How does a small helical protein grip a surface where acidic side chains crowd around a few greasy ones? Covering hydrocarbon is usually favorable, but covering a carboxylate means replacing the hydrogen bonds it made with water. That is the problem at this site on a PncC family amidohydrolase from Bacteroidota.

Target sequence: MIAMLYNISFLNKIKDFLIENCQTVSVAESVTSGYLQAAFSSAVDATRFFQGGITAYNNGQKTRHLMVEPIHAEECNCISEKVSAEMAIGSNRLFSSDYAIGITGYANKPPGSGISTLFAFLAIAKGHDVIFAKKLVSLKTSMVEVQLDYTNQALELLSSHLQPGTQSPDTKSA

Starting binder, 74 residues: MSAEYILRMHKPMFASGLKFAEGKESGQEAYDYIMRHVKVVERKIKEGEIEASEKFFELLNSVKEYAEEVAAQQ

Structure prediction before any mutation:
């Protein structure tokens, strides 16, 4: 009974582009807690372009599954542009996808943190190259609204940064 | 948050750190990498960000001992 929470226009733009270009996407998320995975999986024909995703909810899981460098991640509590970039690159490796989104940040204010504005670092990787990175800001007031706001910002930004690709030679291995 | 839970949350972090250290060019570089990781964790314990149990310190000490073994193999 939940109303559609994802921007269908951006989602369909991503889907149509990826299917037309025979490319795929995956996601590595933390703060959005599966909302990005749910958004992509909600698309009609998602299995044709969505390779899957992972919610890596602490340093150990980010390092273990995505090869995020653990010292820097520990120093910044996993919230930095470098961590989101490594999450995105790691996602492409883990899921064998052409594009990946990596996102880490805050959906509520940690007590005593001094954080006044909620933010998340988003990275988009194509293969092993980061093609876009941005510090997202949310002015929403509840945790769920912040998570959805980040999700919809990520959909918009991915839809704006898709590039026609050169076909990979590894498709000949069969 | 129980001491056992905190230990479980940190074990994969240390395991991955040791894996990154294996990629270093020398045992001294591997030692330095591991000990940098240890210092960050020790600082967080001192500052109250990590509530370390006796078993957590046993894990940390085993990581330090491994670092010494890696350096000695040079």
């Amino acid at each position: 009974m939940i109303a559609m929470l994802y921007n269908i226009s951006f989602l369909n733009k991503i889907k149509d582009f990826l299917i037309e270009n025979c490319q795929t996407v995956s996601v590595a998320e933390s703060v959005t807690s599966g909302y990005l995975q749910a958004a992509f999986s909600s698309a009609v024909d998602a299995t044709r372009f969505f390779q899957g995703g992972i919610t890596a909810y602490n340093n150990g899981q980010k390092t273990r599954h995505l090869m995020v460098e653990p010292i820097h991640a520990e120093e910044c509590n996993c919230i930095s542009e470098k961590v989101s970039a490594e999450m995105a690159i790691g996602s492409n490796r883990l899921f064998s996808s052409d594009y990946a989104i990596g996102i880490t940040g805050y959906a509520n204010k940690p007590p005593g943190s001094g954080i006044s504005t909620l933010f998340a670092f988003l990275a988009i990787a194509k293969g092993h190259d980061v093609i876009f990175a941005k510090k997202l800001v949310s002015l929403k007031t509840s945790m769920v609204e912040v998570q959805l706001d980040y999700t919809n910002q990520a959909l918009e930004l991915l839809s704006s940064h898709l590039q026609p690709g050169t076909q990979s030679p590894d498709t000949k291995s069969a | 948050m129980s001491a056992e839970y905190i230990l479980r949350m940190h074990k994969p972090m240390f395991a991955s750190g040791l894996k990154f250290a294996e990629g270093k060019e020398s045992g001294q570089e591997a030692y330095d990498y591991i000990m940098r990781h240890v210092k960050v964790v020790e600082r967080k314990i001192k500052e109250g960000e990590i509530e370390a149990s006796e078993k957590f310190f046993e894990l940390l000490n085993s990581v330090k001992e491994y670092a010494e073994e890696v350096a000695a193999q040079q």

The binder's first helix lies along target residues N59 to P70 and also reaches E74, while its second faces the stretch from E69 to N77. Every structure and outcome here comes from computation, with nothing measured at the bench. Each trial mutates the running best and is compared with it.

## Trial 1: Positions 12 and 62

Problem: What does P12T+S62E do, with one mutation in the binder's first helix and one in its third?

Solution: It scores far above the starting design and becomes the running best. P12 touched only the target's G60, whereas T12 also reaches R64. Threonine restores the backbone NH that proline lacks, which may steady the helix. Position 62 has no lasting target contact before or after, so T12 is the likelier cause, though the two are not tested apart.

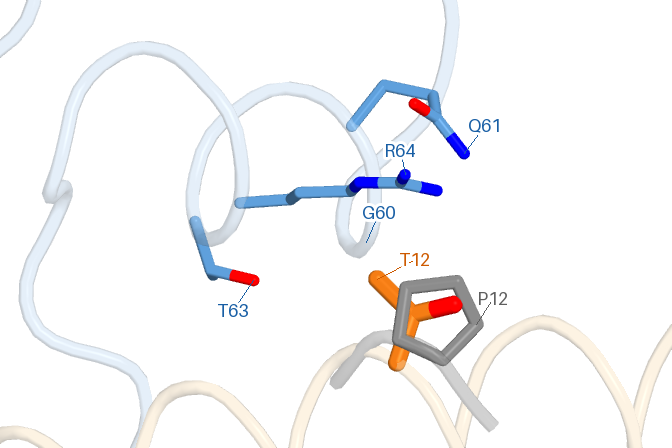
P12T beside target G60, T63 and R64, with the old side chain in gray, the new one in orange and target residues in blue. In every panel, a dashed line is a polar contact in that particular model; the text follows the consensus of the predictions, so the two can differ.

## Trial 2: Positions 33 and 44

Problem: How do two conservative swaps in the second helix, Y33F+K44R, fare?

Solution: The pair comes out far behind in the prediction, with no reliable placement on the target. Binder Y33 hydrogen-bonds to target E69, and phenylalanine lacks the hydroxyl for that. Binder K44 forms a salt bridge with target E74 and hydrogen-bonds to its backbone and to N77. Arginine keeps the charge, but its broad tip may not fit that arrangement.

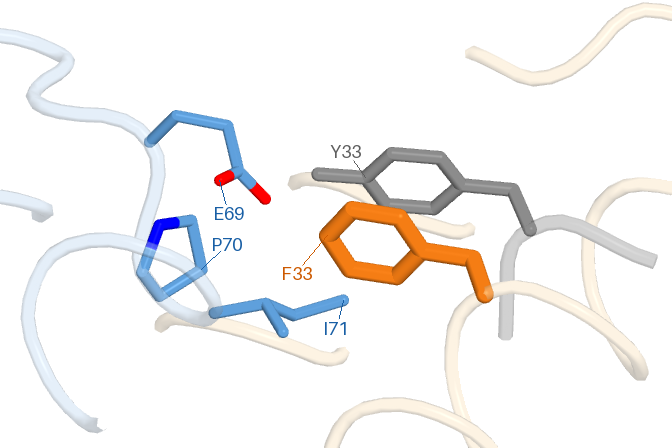
Y33F beside target E69, P70 and I71.

## Trial 3: Positions 16 and 37

Problem: What follows from S16N+H37V, which alters both the first and second helices?

Solution: The variant scores far below the running best, and its position is uncertain. Binder S16 hydrogen-bonded to target T63, while the H37 ring rested against P70 and I71. Asparagine shifts the polar group, and valine may be too short to replace a ring. Neither favors a helix, either.

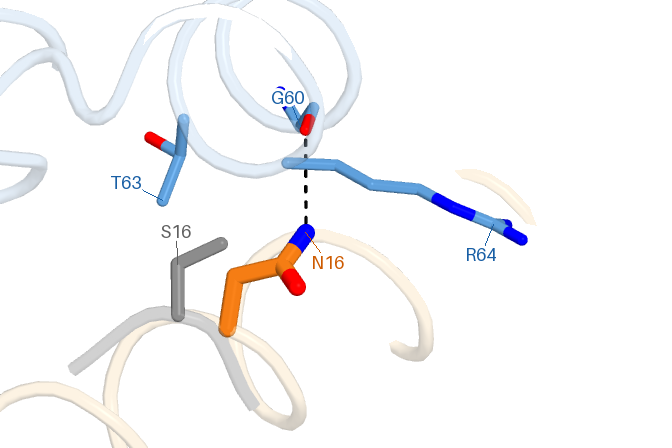
S16N beside target G60, T63 and R64.

## Trial 4: Positions 13 and 40

Problem: What happens when M13E+V40N makes two hydrophobic side chains polar?

Solution: The design falls far behind in the prediction and finds no settled pose. Binder M13 nestles among target N59, T63, A73 and E74, and V40 leans on E74 and E75. Glutamate at 13 would put like charges together, and asparagine at 40 gives up a nonpolar surface. Even acidic residues have methylene groups that hydrocarbon can cover.

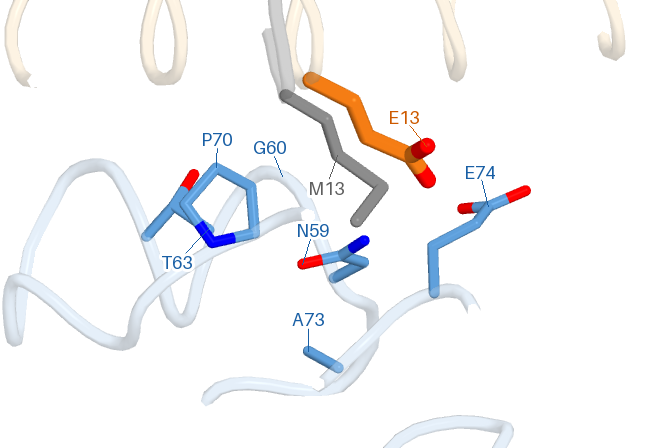
M13E among target N59, T63, A73 and E74.

## Trial 5: Positions 33 and 36

Problem: Where does Y33F+R36E, a turn apart on the second helix, leave the design?

Solution: It lands far below the running best, without a trustworthy complex. F33 again cannot hydrogen-bond to target E69. Binder R36 lay against target I71, and glutamate shortens that side chain while reversing its charge near an acidic patch. Either loss could be responsible.

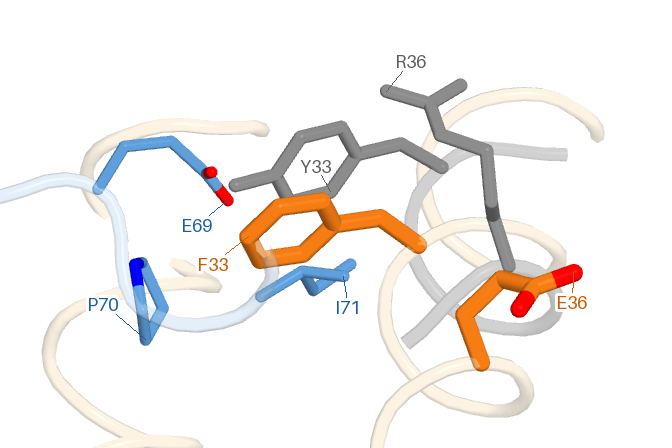
Y33F and R36E beside target E69, P70 and I71.

## Trial 6: Positions 12 and 43

Problem: What is the effect of adding a histidine to each of the first two helices, T12H+R43H?

Solution: This design scores far below the running best and cannot be placed with confidence. Binder T12 sits against target G60 and R64, where a ring may be too bulky. Binder R43 only grazes E75, but replacing it removes positive charge near that acid, so it cannot be assumed innocent.

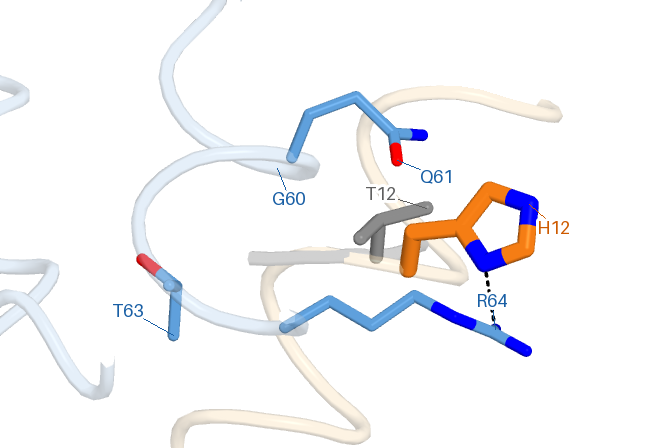
T12H beside target G60, T63 and R64.

## Trial 7: Positions 33 and 50

Problem: How does Y33W+I50L compare, with a larger ring in the second helix and an isomer in the following loop?

Solution: It comes out far behind in the prediction, with no dependable pose. Tryptophan can donate a hydrogen bond, but from a different spot than tyrosine, so it may miss target E69 or crowd I71. Binder I50 only brushes E74, although leucine could affect the loop itself.

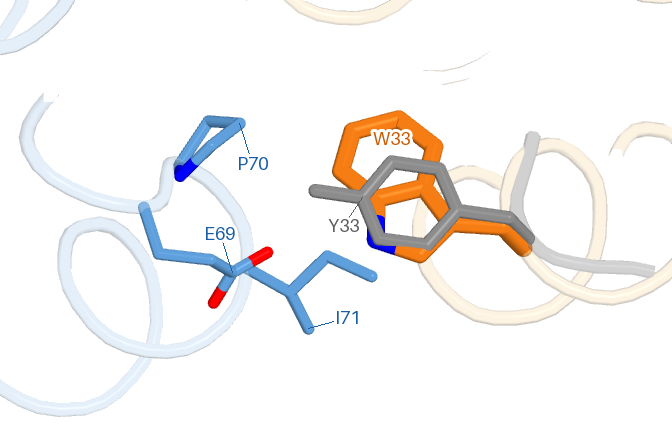
Y33W laid onto the earlier design's pose, beside target E69, P70 and I71.

## Trial 8: Positions 20 and 33

Problem: What comes of replacing an aromatic in each of the first two helices, F20A+Y33E?

Solution: The result scores far below the running best, and the docking is unresolved. Binder F20 covered target M67, E69 and P70, which alanine is probably too small to span. E33 would face E69 with a like charge where tyrosine offered a hydrogen bond.

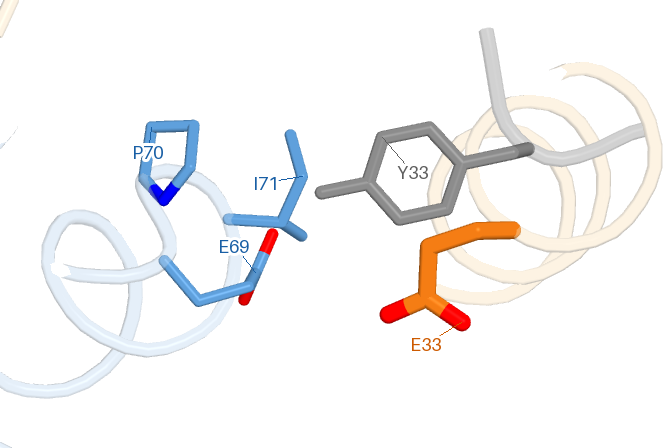
Y33E beside target E69, P70 and I71.

## Trial 9: Positions 36 and 43

Problem: What if two arginines in the second helix are replaced, as in R36E+R43H?

Solution: The prediction puts this variant far behind, with no clear pose. Binder R36 touched target I71 and R43 skimmed E75, modest contacts for so large a drop. Charge may explain more, since the helix becomes markedly more negative opposite the target's glutamates.

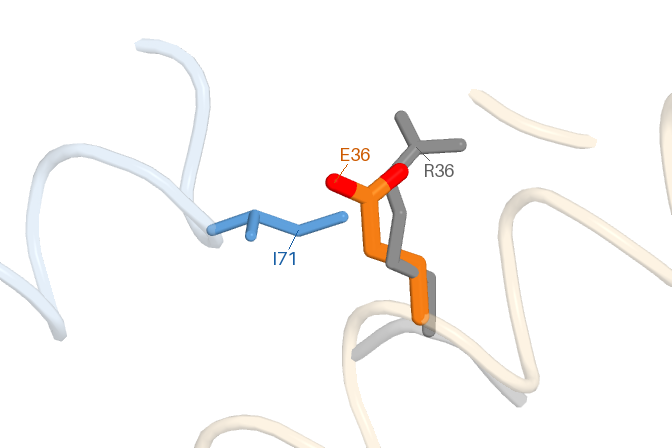
R36E beside target I71.

## Trial 10: Positions 36 and 41

Problem: How does R36I+V41N do, making one second-helix position greasy and another polar?

Solution: It scores far below the running best, and no convincing complex emerges. Isoleucine might seem a natural partner for target I71, but it lacks the reach and charge of R36. Binder V41 touched target E74, and asparagine could disturb that contact or the helix. The two effects cannot be separated.

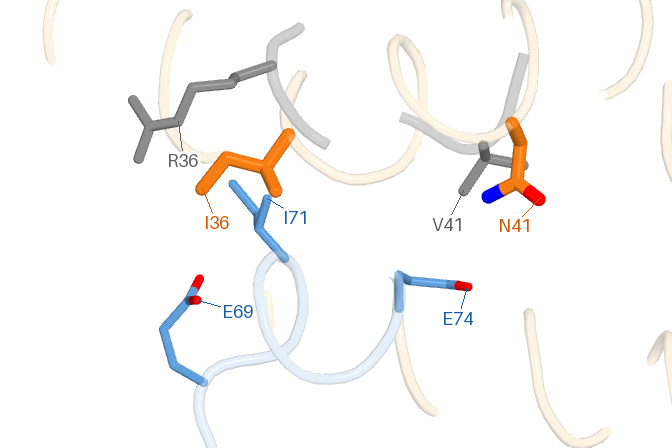
R36I and V41N laid onto the earlier design's pose, beside target E69, I71 and E74.

## Trial 11: Positions 33 and 44

Problem: What do two new arginines in the second helix, Y33R+K44R, bring?

Solution: They leave the design far behind in the prediction and its placement in doubt. R33 could in principle pair with target E69, but it gives up the ring that lay against I71. R44 again replaces the lysine that linked E74 and N77. Complementary charge is apparently not enough without the matching shape.

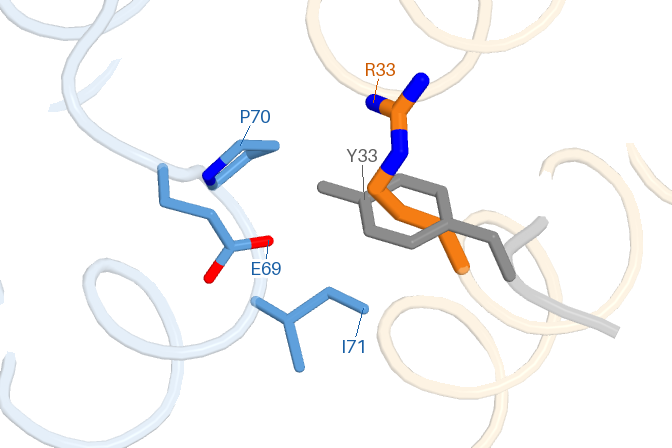
Y33R laid onto the earlier design's pose, beside target E69, P70 and I71.

## Trial 12: Positions 16 and 20

Problem: What happens when S16E+F20R puts opposite charges a turn apart on the first helix?

Solution: The pair scores above the running best and takes its place. E16 gives up serine's hydrogen bond to target T63 but lies along both T63 and R64. R20 keeps phenylalanine's contacts with E69 and P70 and hydrogen-bonds to the backbone of M67. Elsewhere, binder H37 loses touch with P70. Long side chains with polar tips seem to suit this edge, though the credit is shared.

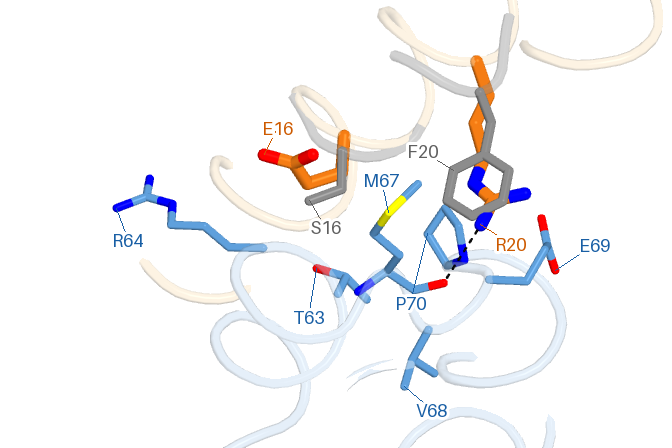
F20R and S16E beside target T63, R64, M67, E69 and P70.

## Trial 13: Positions 16, 26 and 37

Problem: How does E16Q+S26T+H37F fare, changing the first helix, the second and the loop between them?

Solution: It comes out ahead in the prediction and is carried forward. Binder H37 was touching only target I71, while F37 spans P70, I71 and E74, plausibly a better hydrophobic fit. Q16 keeps the contacts with T63 and R64, so negative charge seems unnecessary there. Position 26 stays clear of the target, and binder H10 now meets E74. No mutation is isolated, but F37 shows the clearest local gain.

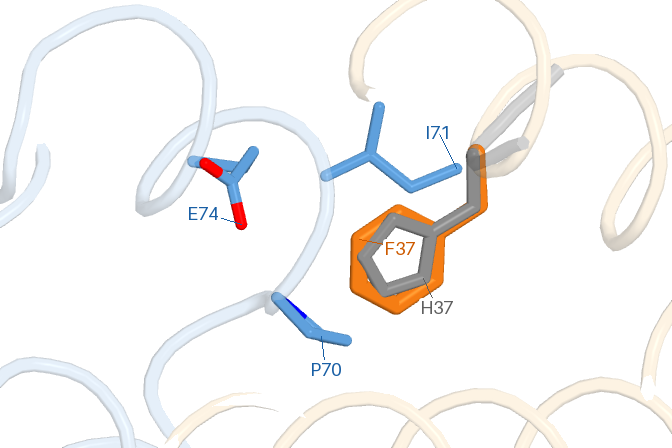
H37F beside target P70, I71 and E74.

## Trial 14: Positions 10 and 16

Problem: What results from H10D+Q16L, both in the first helix?

Solution: The design scores far below the running best and loses its defined pose. Binder H10 hydrogen-bonds to target E74, which aspartate would be expected to repel. Leucine removes the polar tip of Q16 beside T63 and R64. Both changes could hurt.

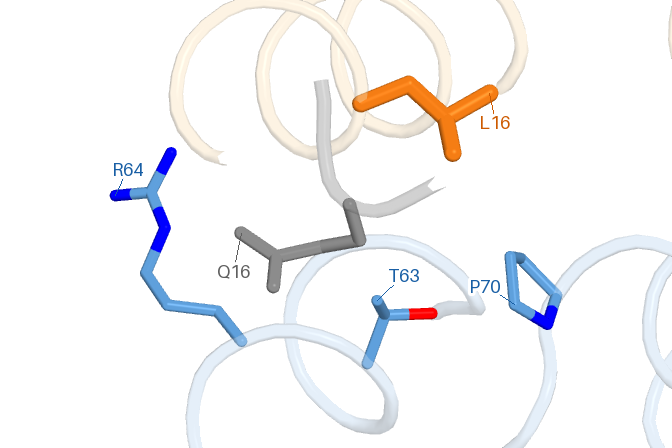
Q16L beside target T63, R64 and P70.

## Trial 15: Positions 17 and 36

Problem: What does G17D+R36W do, enlarging a residue in each of the first two helices?

Solution: It ends up far behind in the prediction, with no credible placement. Binder G17 sits just within reach of target P70, where aspartate may be crowded. Tryptophan could cover I71, but like the other replacements for R36, it sacrifices a flexible, positive side chain.

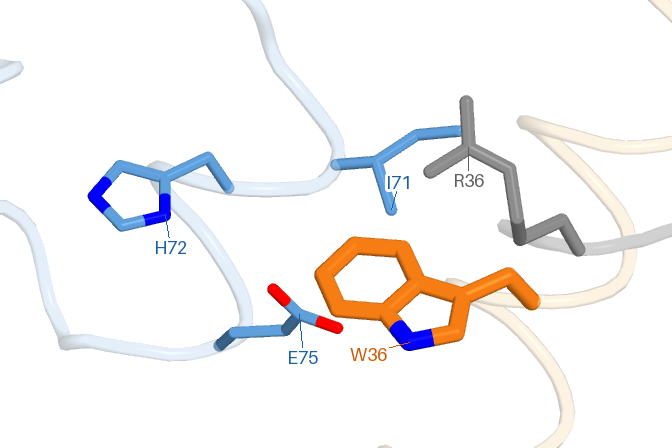
R36W laid onto the earlier design's pose, beside target I71, H72 and E75.

## What the target wants

The best design is the one from trial 13. It carries P12T, S16Q, F20R, S26T, H37F and S62E, scores far above the start, and has a confidently predicted interface.

Final sequence: MSAEYILRMHKTMFAQGLKRAEGKETGQEAYDYIMRFVKVVERKIKEGEIEASEKFFELLNEVKEYAEEVAAQQ

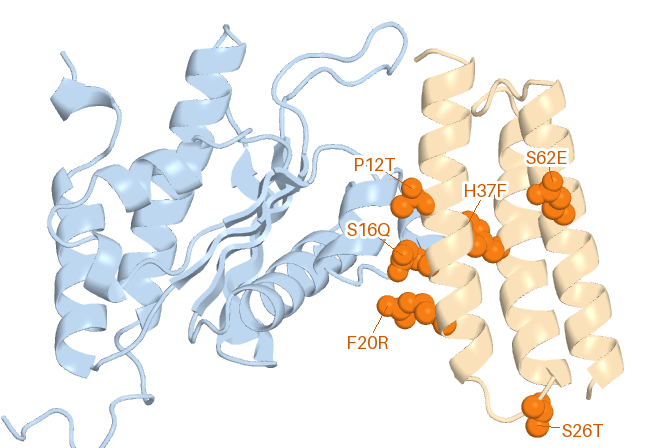
The final complex, with the target in pale blue, the binder in pale orange and side chains that differ from the start as orange spheres.

The predictions favor a hydrophobic center on the binder: M13 among target N59, G60, T63, A73 and E74, F37 over P70 and I71, and V40 and V41 against E74. Around it they favor well-placed hydrogen-bond donors, with Y33 for target E69, H10 for E74, and K44 for E74 and N77. Binder Y5 and M9 extend the interface to N58 and N59.

The rim appears to suit a compact threonine at 12, glutamine or glutamate at 16, an arginine at 20 that reaches the M67 backbone, and another at 36 along I71.

The predictions disfavor new acids facing the target's glutamates, polar replacements in the center, and even similar-looking substitutes for Y33 or K44. Because mutations always came in groups, these are warnings about combinations, and no single substitution is shown to be harmful alone.